Engineer: The target is the damage-inducible protein DinB from Ignavibacteriales, possibly just one domain of it, and the binder is an 82-residue minibinder.

Target sequence: MKEHFINLFEYNDWANRKIFYVLRDAAQSPKKILDILSHIILSQETWLGRVKGDYTNSFWENVELSDLEKRSEINSKDWLLILSDLEEKDLDKKYTYHNTKGARFETSLKDIITHLINHSSYHRAQINLLLRQNNVEPAITDYIYYTRR

Starting binder: SKRPATPAEREAAIEGLLDLFEEHPDEGGQMFRVVAGDQVDPAAVDRADAATDPAEARRLWRQLLEQVKYDDLEFMLMPMQH

Structure prediction before any mutation:
């Protein structure tokens, strides 16, 4: 099972890189798109912090594209390092955290990773809709294309 | 071209977003700012986002969502309709 989650996170990194490439190639980086992309990366950072026991609940920031890309690369490497070092039973370990309203939750590592993959795919779909609305060719980020590369 | 939303469709979208914002506060307020923040008073968004009482938060978010174009309500719900 851990190899499956490693593969999904590698997919997620690949899909995020496709978005970064399209935005670098565009004549502009519309604010709404950049803010949603920033949310994807900051969410991945916050959830990593929740797993490490050191987090700030920062889900939305204005970040320059080049800085955001560097943070994305670092975050993906840190996540993949954690996944590579865990044992199969660690996927069921629950982590305690508080949300931005102070409510307390416990969530298993496998559910955290599944959430991040789904959350990023949800927001990448929003970004692709906005790209189309701005006359920029959307990034092709479907998982099936990742399997065919 | 899309036909105008009915009042019932608009109410259903608002109720869906209120549920989303209550269950996912890490998403709600800032997604609203990104998508629809320019359609409302920013101070009102700050008050809704800062509210700690769930009933008050829901009331404040409803007042804001009632000011938002239907297409943006639908956009924020996009994956939740699957």
């Amino acid at each position: 099972m851990k190899e499956h989650f490693i593969n999904l996170f590698e997919y997620n990194d690949w899909a995020n890189r496709k978005i970064f490439y399209v935005l670098r190639d565009a004549a502009q980086s519309p604010k709404k798109i950049l803010d949603i992309l920033s949310h994807i990366i900051l969410s991945q950072e916050t959830w990593l912090g929740r797993v490490k026991g050191d987090y700030t609940n920062s889900f939305w920031e204005n970040v320059e594209l080049s800085d955001l890309e560097k943070r994305s690369e670092i975050n993906s490497k840190d996540w993949l390092l954690i996944l590579s070092d865990l044992e199969e039973k660690d996927l069921d370990k629950k982590y305690t955290y508080h949300n931005t309203k102070g409510a307390r939750f416990e969530t298993s590592l496998k559910d955290i990773i599944t959430h991040l993959i789904n959350h990023s795919s949800y927001h990448r779909a929003q970004i692709n809709l906005l790209l189309r609305q701005n006359n920029v060719e959307p990034a092709i980020t479907d998982y099936i294309y990742y399997t065919r590369r | 071209s899309k036909r105008p939303a009915t009042p019932a469709e608009r109410e259903a979208a608002i109720e869906g977003l209120l549920d989303l914002f209550e269950e996912h506060p890490d998403e709600g307020g800032q997604m609203f700012r990104v998508v629809a923040g320019d359609q409302v008073d920013p101070a009102a968004v700050d008050r809704a986002d800062a509210a700690t009482d769930p009933a008050e938060a829901r009331r404040l978010w409803r007042q804001l969502l009632e000011q938002v174009k239907y297409d943006d309500l639908e956009f924020m719900l996009m994956p939740m309709q699957h």

What does the site look like?

Analyst: It combines target helices, around K31 to H39 and H123 to L130, with stretches that are mostly loop, N57 to N62 and N99 to K101. The starting binder has no reliable placement on the target. All structures and binding outcomes here are computed, and only experiments could confirm them.

Engineer: What does the binder mutation A51Q do?

Analyst: Predicted binding is unchanged. With either side chain in this loop, the binder's placement stays uncertain.

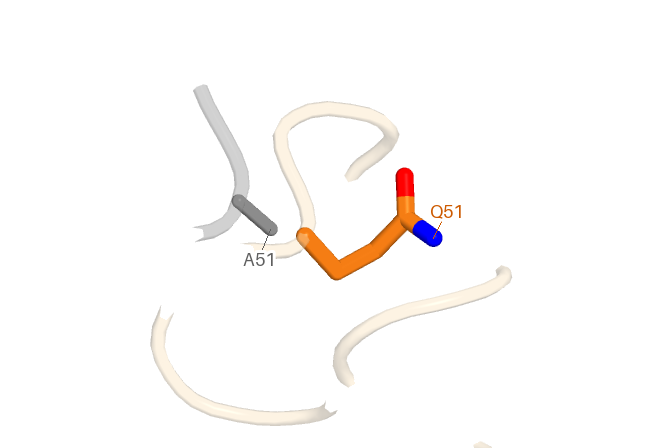
A51Q, with the old side chain gray and the new one orange; target residues, blue in these close-ups, are too distant to appear. Dashes in these pictures mark polar contacts in a single prediction; some don't hold up in repeat predictions, and the text doesn't count them.

Engineer: And H24R with R47A?

Analyst: Predicted affinity holds level. Neither the new loop arginine nor the alanine in helix 3 keeps a consistent contact with the target.

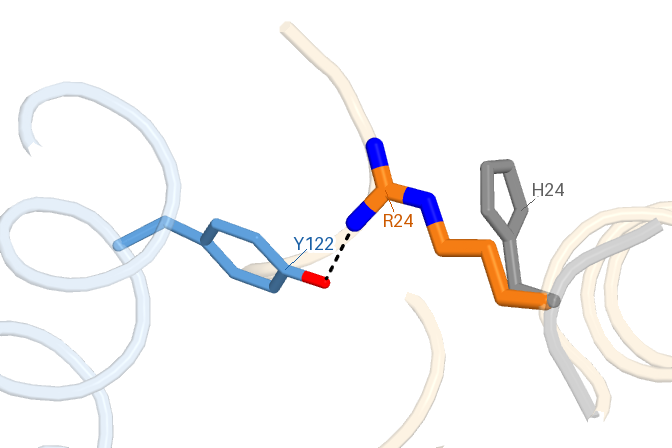
H24R, shown with target Y122.

Engineer: What about Q30E with M76K?

Analyst: This mutant is a poorer predicted binder. It adds charges to helices 2 and 5, but without a dependable pose, contacts cannot explain the loss.

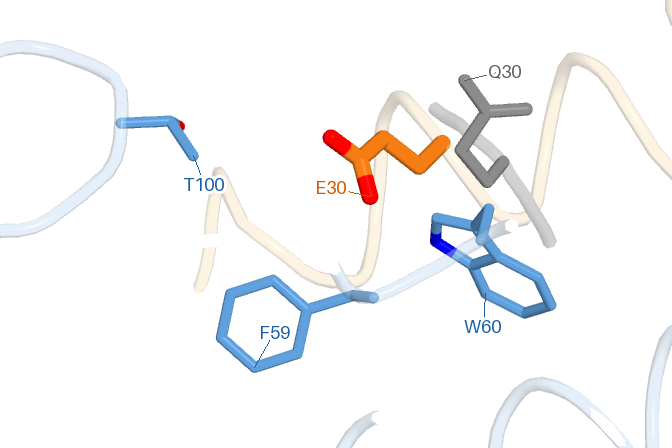
Q30E, shown with target F59, W60 and T100.

Engineer: How does Q30L fare alone?

Analyst: Predicted affinity falls. The pose remains unresolved, though this single mutation suggests that glutamine's polar amide offers something leucine cannot.

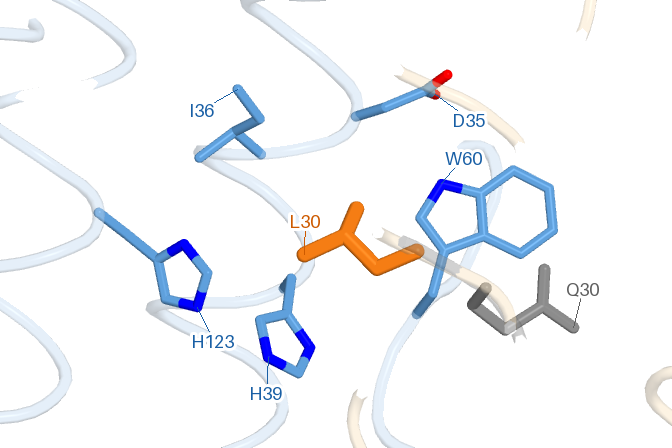
Q30L, shown with target D35, I36, H39, W60 and H123.

Engineer: And Q30M with P79I?

Analyst: Predicted binding is reduced, again with no trustworthy pose. Losing glutamine fits the earlier results, but the effect of I79 in helix 5 cannot be separated out.

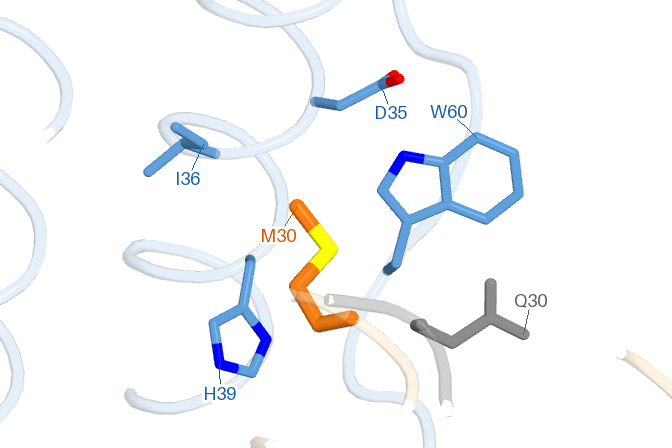
Q30M, shown with target D35, I36, H39 and W60.

Engineer: What comes of A51Y with M76I?

Analyst: Predicted binding is unchanged. A loop aromatic and a branched side chain in helix 5 leave the placement unsettled, so the starting sequence remains the best design so far.

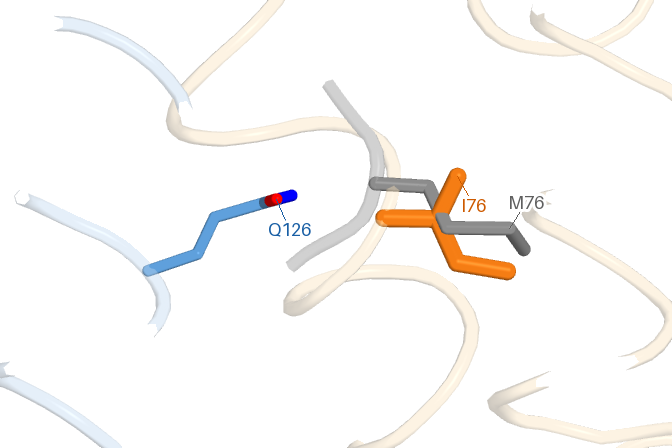
M76I, shown with target Q126.

Engineer: What about F75H with Q81R?

Analyst: Predicted binding is greatly improved, and both mutations carry forward. A defined pose emerges. H75, in helix 5, rests against target K32 and I36 and hydrogen-bonds to target D35. R81, in the tail, makes a backbone hydrogen bond with target Y122. Either mutation could be responsible.

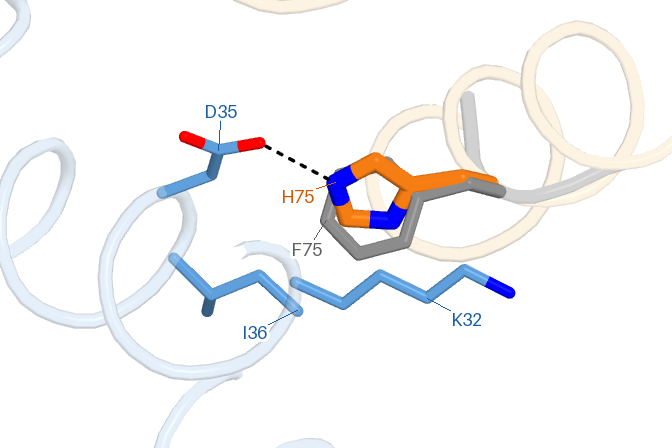
F75H, with the old binder overlaid on the new pose, beside target K32, D35 and I36.

Engineer: Building on that, what do D26L and Q30N do?

Analyst: Predicted affinity falls sharply, and the defined pose is lost. In the best design so far, loop residue D26 lies against target N99 and T100, with a backbone hydrogen bond to the latter. Q30 leans on target W60 and hydrogen-bonds to the target backbone at N57, F59 and W60. Asparagine may be too short for those bonds, though D26L could also contribute.

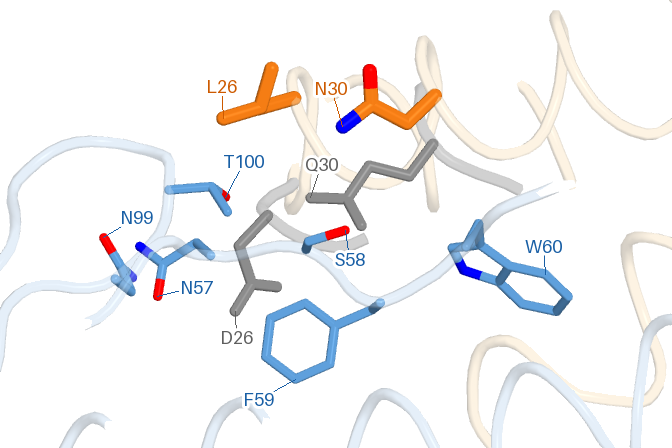
Q30N and D26L, shown with target N57 to W60, N99 and T100.

Engineer: And P25D with H82Y?

Analyst: The mutant is an equally good predicted binder and is not kept. Loop position 25 gives up its contact with target K101, while the terminal residue shifts from target Y122 to H119. These contacts may be dispensable, or the effects may cancel.

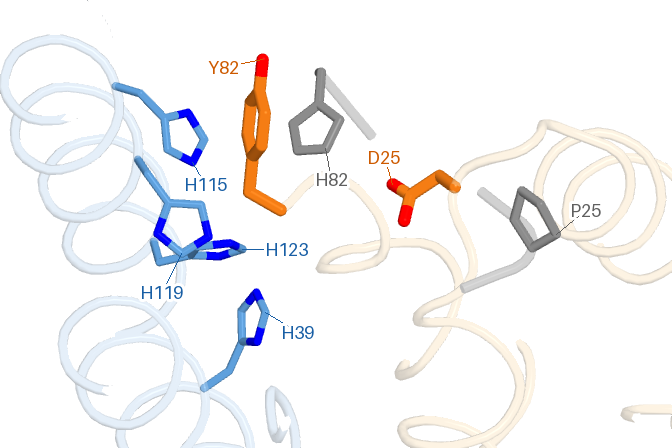
H82Y and P25D, with the old binder overlaid on the new pose, beside target H39, H115, H119 and H123.

Engineer: What does P79V do?

Analyst: Predicted affinity rises, making this the best design so far. Proline contacts target W60, whereas valine reaches both W60 and I36. It probably fits this hydrophobic patch better, and its backbone NH may steady helix 5. The gain comes even though D26 loses its packing against target T100, and E27 loses its contact with target F59 and hydrogen bond to W60.

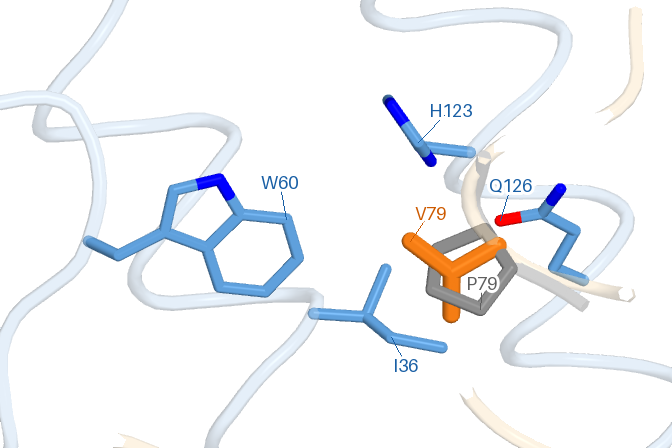
P79V, shown with target I36, W60, H123 and Q126.

Engineer: How about D26H with M31F?

Analyst: Predicted binding is strongly reduced. F31, in helix 2, meets target W60 as methionine does, but H26 only rests on target T100, losing the backbone hydrogen bond and the contact with N99. Binder D49 loses its salt bridge and backbone hydrogen bond with target K101, and M78 its packing against target Q126. Binder E23 pairs with K101 instead, and E27 regains its earlier contacts, apparently without compensating.

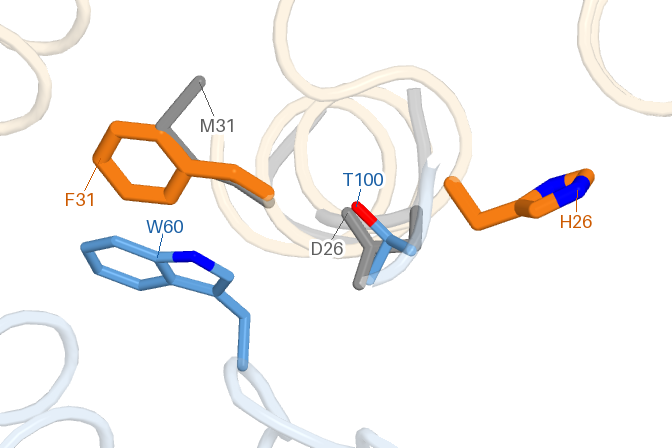
D26H and M31F, with the old binder overlaid on the new pose, beside target W60 and T100.

Engineer: And A50Q with V79R?

Analyst: This is a much poorer predicted binder, with no dependable pose. A50, in helix 3, only grazes target K101, while V79 sits against target I36 and W60. A long, charged arginine plausibly suits that patch badly, although its effect is not isolated.

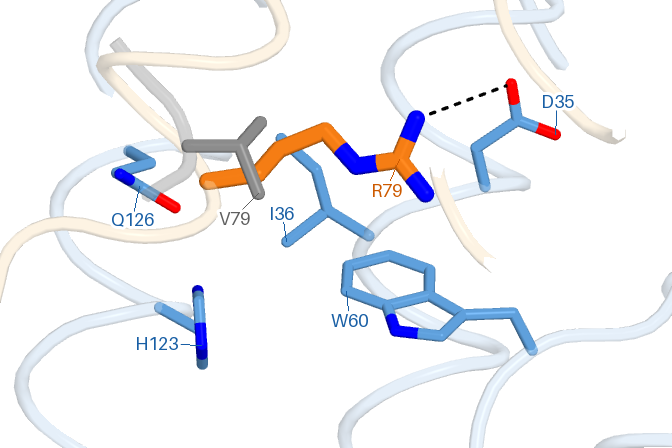
V79R, shown with target D35, I36, W60, H123 and Q126.

Engineer: What happens with M78L and V79L?

Analyst: Predicted affinity drops steeply. L79 still reaches target I36 and W60. L78 keeps the backbone hydrogen bond with target Q126 but loses methionine's packing against Q126 and L130. Binder V34 also leaves target D35, while H75 gains a hydrogen bond to it. Side-chain shape seems to matter in helix 5, beyond hydrophobicity alone.

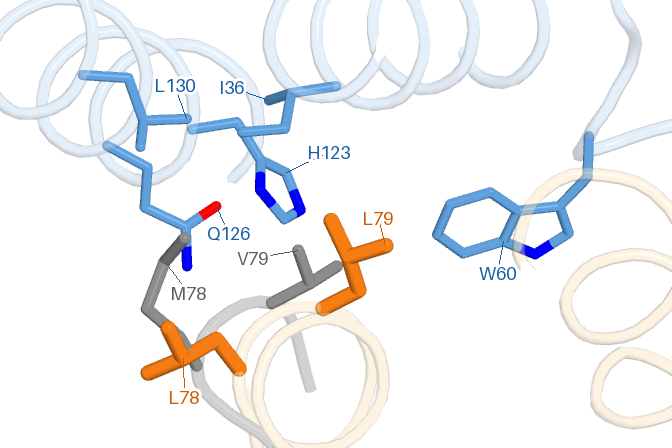
V79L and M78L, shown with target I36, W60, H123, Q126 and L130.

Engineer: And E27Q with D71E?

Analyst: Predicted binding is unchanged, so neither is kept. Position 27, in helix 2, brushes target W60 before and both H39 and W60 after. In helix 5, D71's salt bridge with target K32 fades to a light touch, suggesting that this pairing is not essential.

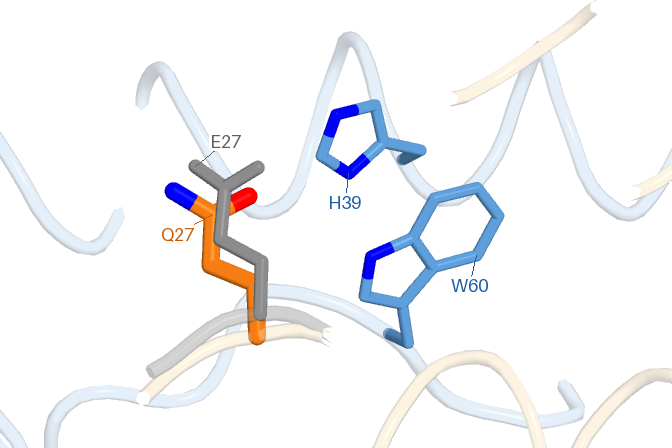
E27Q, shown with target H39 and W60.

Engineer: What does Q30Y do?

Analyst: It makes a far poorer predicted binder. Tyrosine lies against target N57, W60 and T100, but glutamine's hydrogen bonds to the loop backbone disappear, as does M78's packing against target Q126. An amide can both donate and accept hydrogen bonds, and added bulk seems a poor substitute.

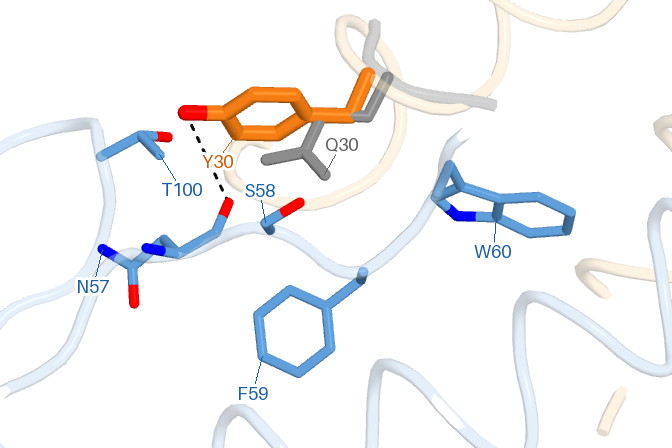
Q30Y, shown with target N57 to W60 and T100.

Engineer: What about V35D on the binder?

Analyst: Predicted binding is greatly reduced. This helix 2 valine only skims target K31 and D35, but aspartate brings a negative charge close to the target's own D35, which probably repels it. Binder D26 rearranges its hydrogen bonds with target T100 and reaches F59, while D49 loses its salt bridge with target K101.

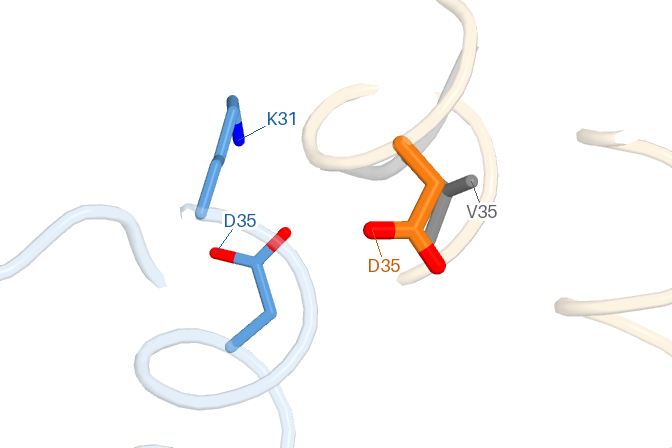
Binder V35D, shown with target K31 and D35.

Engineer: And G28A with H75F?

Analyst: Predicted binding is improved, and this becomes the best design so far. Neither glycine nor alanine at 28 holds a target contact, but alanine may stabilize helix 2. F75 meets target K32 and I36 as histidine does, with a more hydrophobic ring. The credit cannot be divided, but restoring the original phenylalanine shows that the pose here does not need histidine.

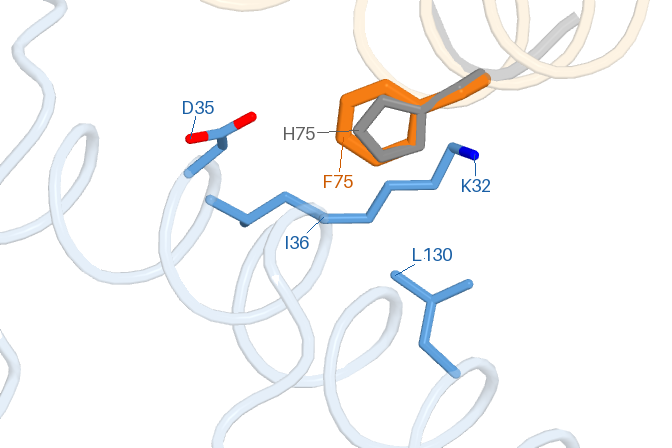
H75F, shown with target K32, D35, I36 and L130.

Engineer: How do E11R and Q63E fare?

Analyst: Predicted affinity stays about the same, and they are not kept. These positions, in helices 1 and 4, make no lasting target contact before or after, which probably explains why their charges matter little.

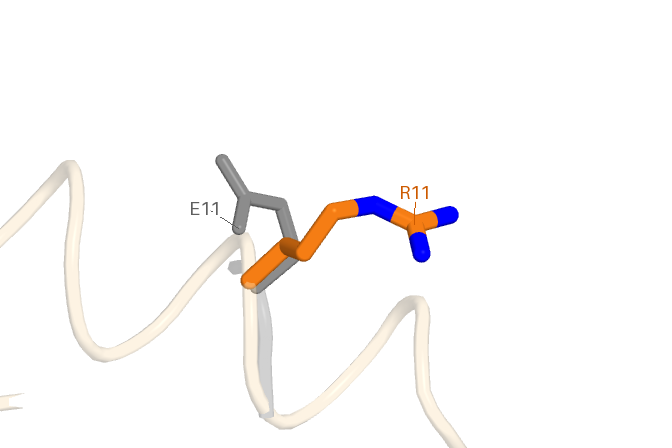
E11R, with no target residue near enough to draw.

Engineer: And E27L with F75V?

Analyst: Predicted affinity falls a long way. L27 goes from glutamate's glancing contacts to resting on target F59 and W60, but the smaller V75 keeps only target K32 and loses I36. Binder V34 parts from target D35, and D72 loses its salt bridge with target K32. New contacts from binder D26, Q30 and D71 do not appear to compensate. Losing the ring is a plausible cause, though E27L may share the blame.

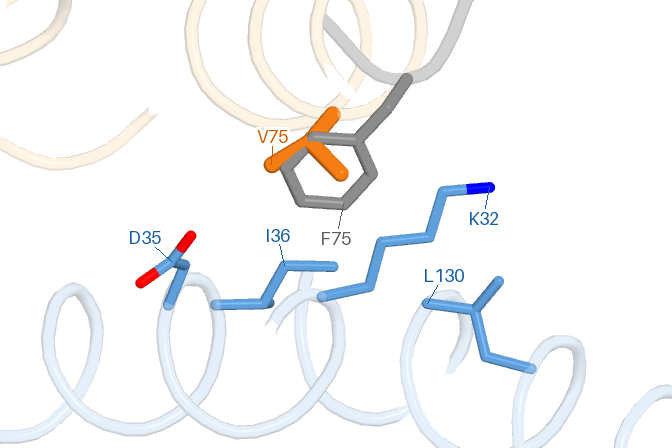
F75V, shown with target K32, D35, I36 and L130.

Engineer: Which design comes out best overall?

Analyst: The one carrying G28A, P79V and Q81R, with position 75 back at phenylalanine. It is a far better predicted binder than the start, with a confidently modelled interface.

Final binder: SKRPATPAEREAAIEGLLDLFEEHPDEAGQMFRVVAGDQVDPAAVDRADAATDPAEARRLWRQLLEQVKYDDLEFMLMVMRH

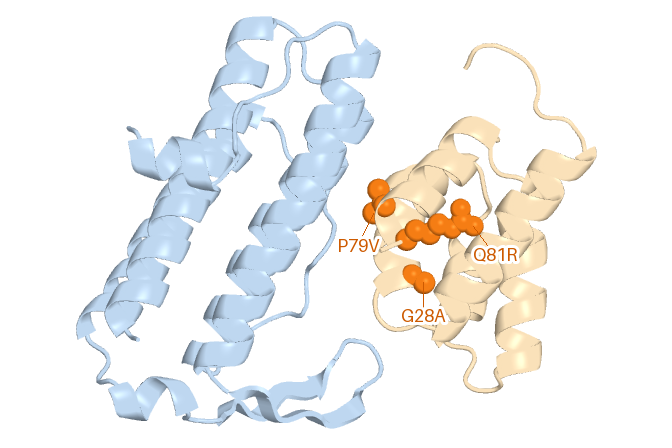
The final complex, with the target pale blue, the binder pale orange and side chains that differ from the start as orange spheres.

Engineer: So what does this target want from a binder?

Analyst: The predictions favor hydrophobic cover for target I36 and W60, bordered by polar contacts. Binder V79 spans both, M31 and V34 lie against W60, and a ring at 75 covers target K32 and I36. Glutamine at 30 hydrogen-bonds to the target's loop backbone, and every replacement tried, alone or paired, lowers predicted binding.

Around that core, the favored design keeps methionine at 78 against target Q126, D26 beside target N99 and T100, and aspartates at 49 and 72 paired with target K101 and K32. A28 and R81 arrive in successful pairs but hold no steady target contact in the final model, so their own value is uncertain.

The predictions most directly disfavor replacing Q30 or placing a negative charge at binder position 35. Paired mutations also caution against replacing D26, shrinking F75, or putting arginine at 79 or leucines at 78 and 79.